Antibody variants against a Bacteroides DUF4252 protein

A leucine on one strand of the target is the landmark of this site, lying where side chains from both antibody chains meet. The target is a DUF4252 domain-containing protein from Bacteroides, possibly just one domain of it, and the binder is an antibody Fv. All structures and outcomes here are model predictions, not laboratory measurements.

Target sequence: MKKLYILLLFVLCTPLLKAQNFTKLIDKYKGKPDVTVLNLDKKMLSSMGKDVQQYGIEEIQILSLDECDKSLIQAFNKDIEAIKPDGEYETLVKSVEEDEFAHILIKAKDHVISEMVILSGEEDEGALVWLKGSLDSNNLGFVNYYLNK

Starting Fv: VH: DVQLQESGPSLVKPSQTLSLTCSVTGDTELVPVLSWIRKFPGNRLEYMGYVLKSGFTTYNPSLKSRISITRDTSKNQYYLDLNSVTTEDTATYYCANHQLDYWGQGTLVTVSA VL: DIVLTQSPATLSVTPGNSVSLSCRASQSNGLPAHWYQQKSHESPRLLIKATSTRVSGIPSRFSGSGSGTDFTLSINSVETEDFGMYFCQQNTLSLSTFGGGTKLEIK

Backbone model:
Amino acid sequence: MKKLYILLLFVLCTPLLKAQNFTKLIDKYKGKPDVTVLNLDKKMLSSMGKDVQQYGIEEIQILSLDECDKSLIQAFNKDIEAIKPDGEYETLVKSVEEDEFAHILIKAKDHVISEMVILSGEEDEGALVWLKGSLDSNNLGFVNYYLNK
Amino acid sequence: DVQLQESGPSLVKPSQTLSLTCSVTGDTELVPVLSWIRKFPGNRLEYMGYVLKSGFTTYNPSLKSRISITRDTSKNQYYLDLNSVTTEDTATYYCANHQLDYWGQGTLVTVSA
Amino acid sequence: DIVLTQSPATLSVTPGNSVSLSCRASQSNGLPAHWYQQKSHESPRLLIKATSTRVSGIPSRFSGSGSGTDFTLSINSVETEDFGMYFCQQNTLSLSTFGGGTKLEIK
């Protein structure tokens, strides 16, 4: 469990068609054994205190496979390694090492990052973190962890 | 394999705009984000900013009023403009990828009357 | 934001001896540090990534360690080609930050 401290249950139906790659990926894994899924909307985030709100985050979706069987982790890691930039999301950081993978994609408009997707995988880890809002990187310490991975 | 190459004038007069080009050749997918860095005569490195292929930029606050980083994705070229230069802008200028593991060879720009 | 302070500014060593170069972050941010070598008239070269991972092709006499605010680059049995500048660095989403550098020179 690297920097992902929050565990809650949620269901997100019928996502925006333009963002279906990440919704489809979450949907593929969210029902599998020992997969952790957390979905925090703006209402829940506002109730968690001032520290979370100051980051400009309005939604968080987290998928973690850190507690899963190795075969499921490997399948997830293969899926995230296949993700490429498209017309909406572009790569900010991509790091591929022997047993480690990190890929950060952003969606930006008008000089503001409106979405950030963090894809991370190792032999015994797999995670997707999807942030939405008006993101200010200077206030996202856990994001900086992935940027240096 | 990817190669980055800086080009532009080696001498710029004070108060003018310093303009440089970075050309990326080879496996350009290894450079999704292009960064500009400079090294001053005292060997201090300063990260200047970066640009994504979409044109999204982030700039060093110390340069924010003077710097512009742009690109032409059809040419795989990236541009640095630094306005209103002084002799303190004399440095070797590098382009690099975001993770700073691919660097150009650098180009020395002297700001002198 | 984060300032990386390297010490010493200059380190004189006789080839064959071992040295350690220090890098300190102004506050703990949980980030690893990266190490670069730059010889005269060359571009910076990444030696160590993520505090301790040696980049492919880098001699085993180079190693990195540290955590929190304190990071160290060690060079065992310094060779003549190792002289030059050494920089530590951390990435953030907005900007990368470099240390002030350590010049490694012959004693």
């Amino acid at each position: 469990m690297k920097k992902l401290y929050i565990l809650l249950l949620f269901v997100l139906c019928t996502p925006l068609l333009k963002a279906q790659n990440f919704t489809k990926l979450i949907d593929k894994y969210k029902g599998k054994p020992d997969v952790t899924v957390l979905n925090l909307d703006k209402k829940m985030l506002s109730s968690m205190g001032k520290d979370v709100q100051q980051y400009g985050i309005e939604e968080i979706q987290i998928l973690s496979l850190d507690e899963c069987d190795k075969s499921l982790i490997q399948a997830f890691n293969k899926d995230i390694e296949a993700i490429k930039p498209d017309g909406e999301y572009e790569t900010l950081v991509k790091s591929v090492e022997e047993d480690e993978f990190a890929h950060i994609l952003i969606k930006a408009k008008d000089h503001v990052i409106s979405e950030m997707v963090i894809l991370s995988g190792e032999e015994d880890e797999g995670a997707l973190v999807w942030l939405k809002g008006s993101l200010d990187s200077n206030n996202l310490g856990f994001v900086n962890y992935y940027l240096n991975k | 394999d990817v190669q980055l190459q800086e080009s532009g004038p080696s001498l710029v007069k004070p108060s003018q705009t310093l303009s440089l080009t970075c050309s990326v050749t080879g496996d350009t997918e290894l450079v999704p984000v292009l960064s500009w860095i400079r090294k001053f005569p005292g060997n201090r490195l300063e990260y200047m900013g970066y640009v994504l292929k979409s044109g999204f930029t982030t700039y060093n606050p110390s340069l924010k009023s003077r710097i512009s980083i742009t690109r032409d994705t059809s040419k795989n070229q990236y541009y640095l403009d630094l306005n209103s230069v002084t002799t303190e802008d004399t440095a070797t200028y590098y382009c690099a990828n975001h993770q700073l593991d691919y660097w150009g060879q650098g180009t020395l720009v002297t700001v002198s009357a | 934001d984060i300032v990386l302070t390297q010490s010493p500014a200059t380190l004189s060593v006789t080839p064959g001896n071992s040295v350690s170069l220090s890098c300190r972050a102004s506050q703990s941010n949980g980030l690893p540090a990266h190490w670069y070598q730059q010889k005269s008239h060359e571009s910076p070269r990444l030696l160590i990534k993520a505090t301790s991972t040696r980049v492919s092709g880098i001699p085993s006499r180079f190693s990195g360690s540290g955590s929190g605010t304190d990071f160290t680059l060690s060079i065992n049995s310094v060779e003549t080609e190792d002289f030059g500048m050494y920089f530590c660095q951390q990435n953030t989403l907005s900007l990368s930050t470099f240390g002030g550098g350590t010049k490694l020179e012959i004693k």

H: and L: mark the binder's heavy and light chains, and unprefixed residues belong to the target. Numbering is sequential along each chain and follows no antibody scheme.

At the start, H:V33, H:Y50, H:H98 and L:L93 surround that leucine, L92. CDR-H2 reaches from E90 to A108, H111 and I113, while the light chain covers the loop around N138 and the helix bearing N144 and N148. Each mutant is built on the working design, the best so far, and compared with it.

H:L52F/H:S54A ranks far lower than the starting design. H:L52 lies against E90 and I106, and H:S54 hydrogen-bonds to E90 through both side chain and backbone. The mutant has no reliable pose. The added bulk of phenylalanine or the missing serine hydroxyl could be responsible, and the pair cannot separate them.

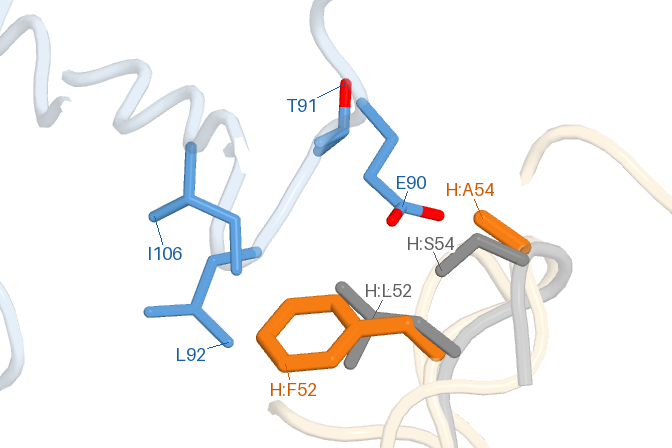
H:L52F/H:S54A laid onto the earlier pose near E90 and I106, with old side chains gray, new ones orange and target residues blue. Only one of the repeated predictions is pictured each time, with dashes for its possible hydrogen bonds; only those that persist from model to model count as bonds in the text.

H:F56Y scores about level with the working design. The ring in CDR-H2 stays on H111 and I113 but leaves A108, and the contacts of H:Y50 with L92 and L:L31 with N148 lapse. The added hydroxyl finds no partner here, and the swap is not kept.

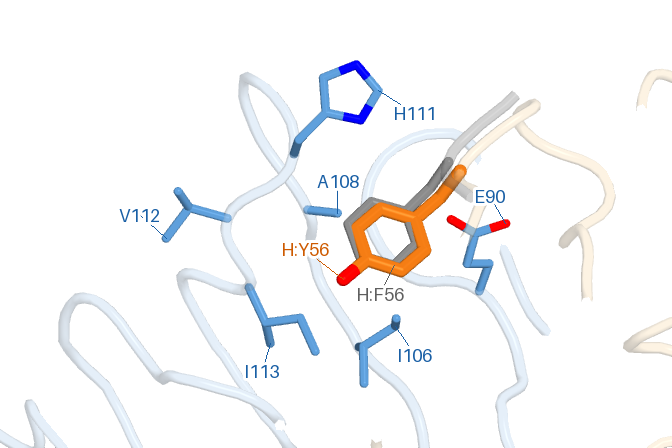
H:F56Y beside A108, H111 and I113.

With H:L52T/H:F56Y, the modelled interface improves. Threonine gives up leucine's contact with I106 but hydrogen-bonds to E90, which also gains a bond from the H:K53 backbone. The tyrosine covers A108, H111 and I113 and bonds to S137, and H:T57 bonds to H111. Since H:F56Y alone makes no difference, the gain probably comes from the threonine or from the two together. A small hydroxyl-bearing residue is a natural neighbour for a carboxylate. Both swaps enter the working design.

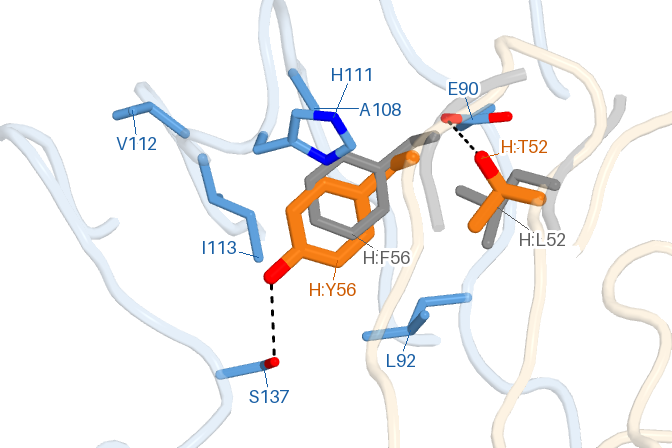
H:L52T/H:F56Y with E90, A108, H111, I113 and S137.

H:T57N leaves the ranking essentially unchanged. The threonine's hydrogen bond to H111 gives way to a glancing contact from asparagine, which suggests that this bond contributes little. Threonine stays.

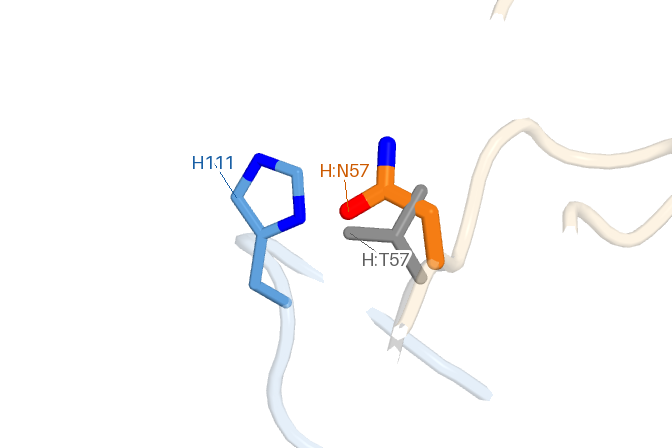
H:T57N next to H111.

H:S54V is predicted to bind much worse. The serine bonds to E90, whereas the valine mutant cannot be placed on the target with confidence. Valine removes a hydrogen-bond donor and brings a branched, nonpolar group up to a charged one, a likely reason for the drop.

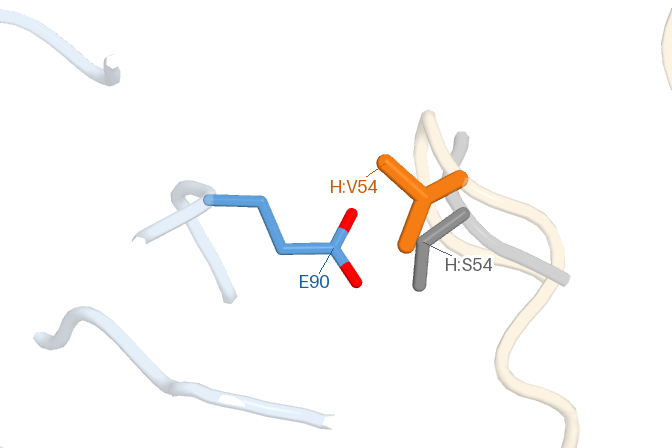
H:S54V and E90.

For H:T58N, the score hardly moves. Threonine only grazes S137, and asparagine reaches far enough to hydrogen-bond to it. An exposed polar group can bond to water just as well, which may be why the new bond earns nothing. The swap is set aside.

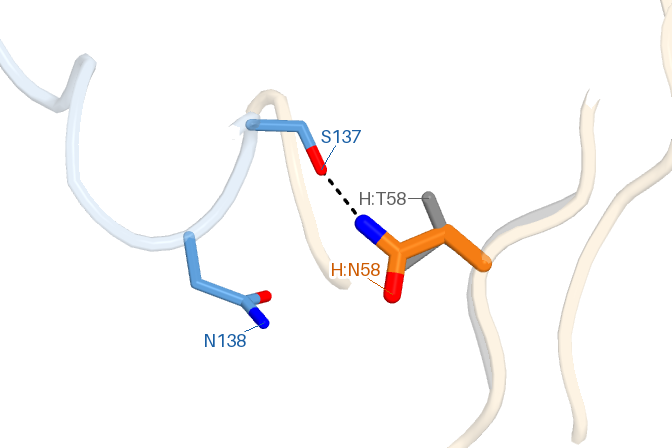
H:T58N near S137 and N138.

L:S94Q ranks higher. In the working design this CDR-L3 serine simply rests against N138. The longer glutamine lies along both D136 and N138, and its backbone bonds to N138. L:T92 now bonds to N138 too, while L:L93 trades L92 for I113. The bonds from H:Y56 to S137 and H:T57 to H111 disappear, so a fuller hold on this polar loop seems to outweigh them. The glutamine is carried forward.

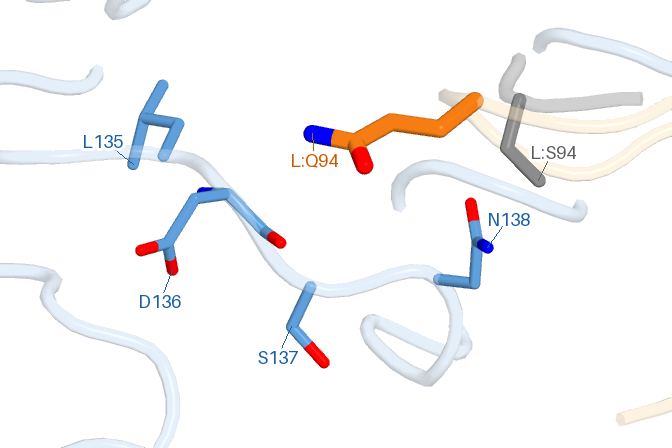
L:S94Q along the loop from L135 to N138.

The mutant H:S54T/L:L93V scores below the working design. Threonine preserves the serine's hydrogen bonds to E90 and adds some packing. In CDR-L3, the shorter valine keeps M116 and L147 and picks up S137 and V143, but no longer reaches I113. L:N91 also comes away from L147, and L:T92 stops packing against N138. These losses point toward the valine, though neither swap is tested alone.

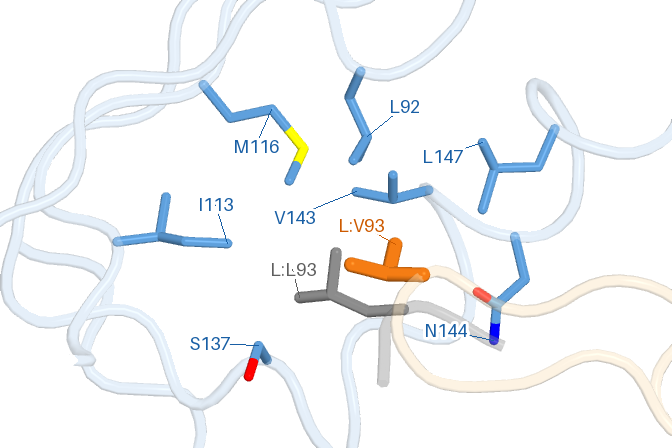
The L:L93V swap among I113, M116, V143 and L147.

H:Y50Q ranks much lower. The tyrosine ring in CDR-H2 sits against L92, which glutamine scarcely reaches. The H:K53 bond to E90, the L:Q94 bond to N138 and the L:L93 contact with I113 all go as well. A broad aromatic face suits a leucine better than a flexible amide does, and it may also steady the neighbouring loops.

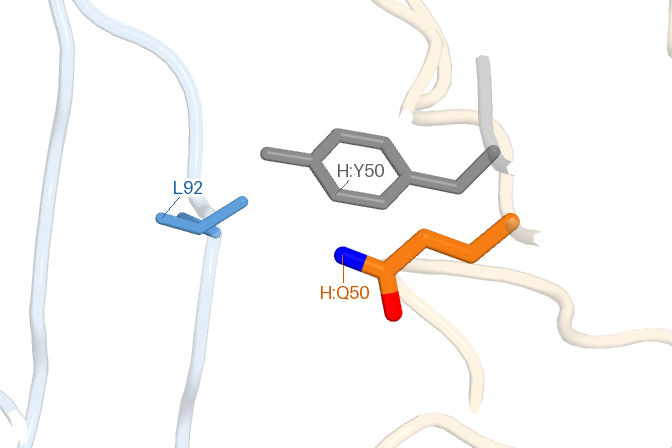
H:Y50Q beside L92.

When H:Y56F restores the original phenylalanine, the modelled interface deteriorates. The ring holds A108, H111 and I113 but loses V112, while L:T92 lets go of N138 and L:L93 of I113. The tyrosine's bond to S137 is already absent from the working design, so it cannot explain the result. Tyrosine, neutral when first tried alone, appears to matter in this later setting, perhaps by helping to seat both chains.

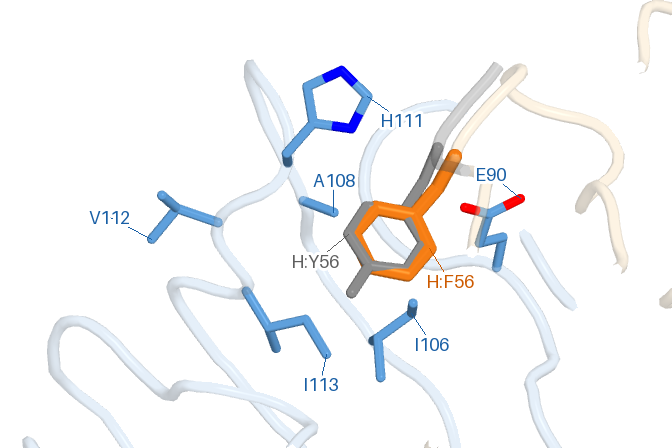
H:Y56F against A108, H111, V112 and I113.

H:T52N scores far below the working design. Threonine both touches and hydrogen-bonds to E90, but with asparagine no dependable pose emerges. Asparagine can donate hydrogen bonds too, and the nonpolar starting leucine is tolerated, so polarity alone is not the requirement. Shape may matter, but there are no contacts to show how.

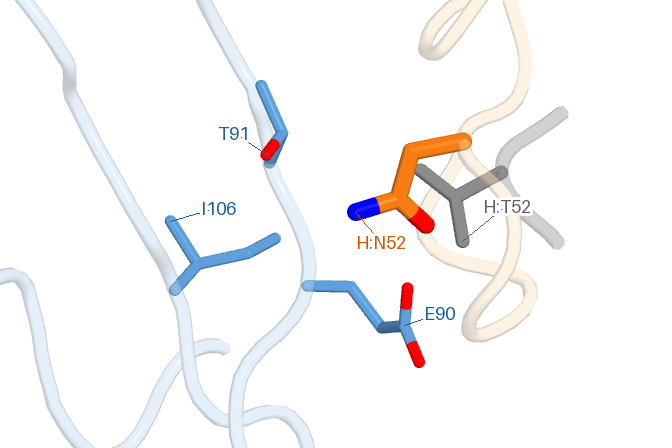
H:T52N near E90, T91 and I106.

L:N91Q ranks about the same. The CDR-L3 asparagine lies against L147 and bonds to its backbone. Glutamine retains only the bond from its own backbone to N148, and L:T92 loses N138. The contacts do not explain why these losses cost so little. The working design keeps asparagine.

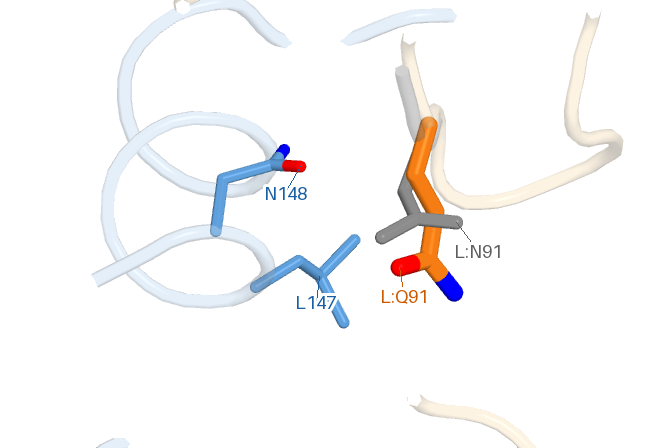
L:N91Q beside L147 and N148.

L:P32L is predicted to bind better. The CDR-L1 proline touches only N148, whereas leucine spans Y145 and N148. L:N29 gains a contact with N139 and a backbone bond to N144, and the L:L93 backbone switches its bond from N144 to N138. Leucine offers the aromatic ring a nonpolar partner, and removing proline may also free the loop to settle along the helix. The swap joins the working design.

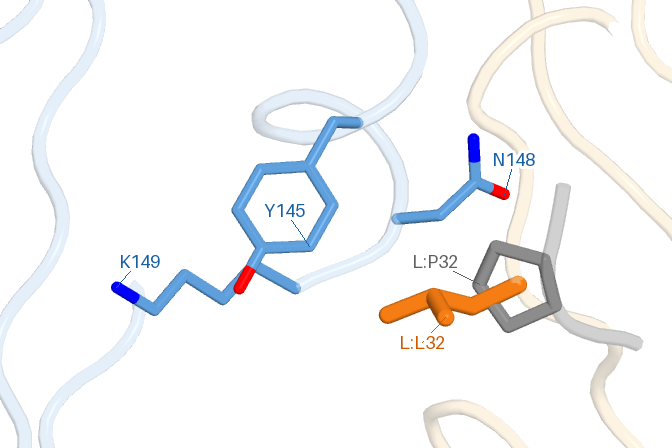
L:P32L with Y145, N148 and K149.

With H:H98F, the modelled interface deteriorates sharply. The CDR-H3 histidine rests on L92, but phenylalanine makes only marginal contact and the whole pose shifts. H:Y50 loses L92, H:K53 loses E90 and H:Y56 loses V112, with a new bond from H:T58 to S137 in return. Although phenylalanine looks a natural match for leucine, the smaller, polar ring may be needed to keep the binder in position.

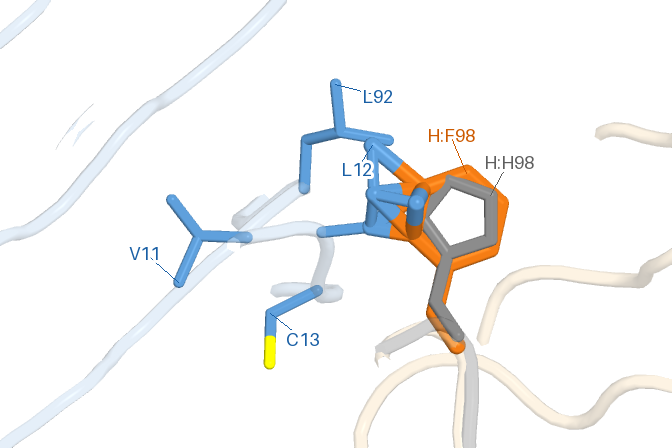
H:H98F with the old binder laid onto the new pose, showing V11, L12, C13 and L92.

The best design overall carries H:L52T/H:F56Y/L:P32L/L:S94Q. It ranks far higher than the start, and its interface is predicted with confidence.

Final Fv: VH: DVQLQESGPSLVKPSQTLSLTCSVTGDTELVPVLSWIRKFPGNRLEYMGYVTKSGYTTYNPSLKSRISITRDTSKNQYYLDLNSVTTEDTATYYCANHQLDYWGQGTLVTVSA VL: DIVLTQSPATLSVTPGNSVSLSCRASQSNGLLAHWYQQKSHESPRLLIKATSTRVSGIPSRFSGSGSGTDFTLSINSVETEDFGMYFCQQNTLQLSTFGGGTKLEIK

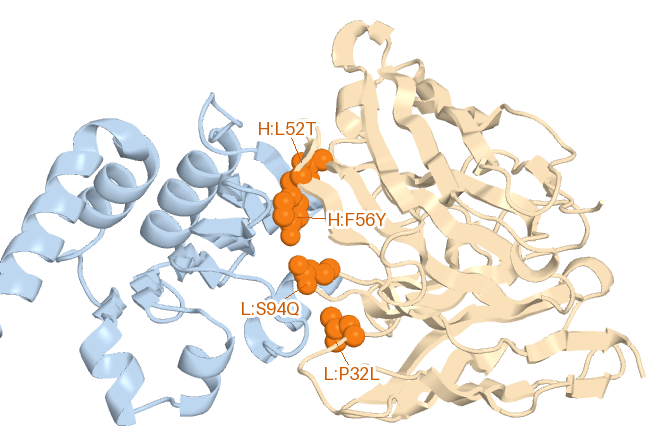
The final complex, with the target pale blue, the binder pale orange and side chains that differ from the start as orange spheres.

On the heavy-chain side, the predictions favor small hydroxyl-bearing residues at E90, namely H:T52 and H:S54, supported by the H:K53 backbone. They favor H:Y50 and H:H98 against L92, and tyrosine at H:56 over A108, H111, V112 and I113 once the other swaps around it are in place. On the light-chain side, they favor glutamine at L:94 along D136 and N138, leucine at L:32 against Y145 and, less certainly, the full length of L:L93 toward I113 and M116. The bonds from H:Q99 to the K94 backbone and L:H34 to N148, and the salt bridge from L:K49 to E97, appear in both the starting and final models but are untested.

The predictions give little reward for changing the peripheral polar contacts at H:57, H:58 and L:91. They argue most strongly against disturbing the surroundings of E90 and L92: avoid valine at H:54, asparagine at H:52, the pair H:L52F/H:S54A, glutamine at H:50 and phenylalanine at H:98.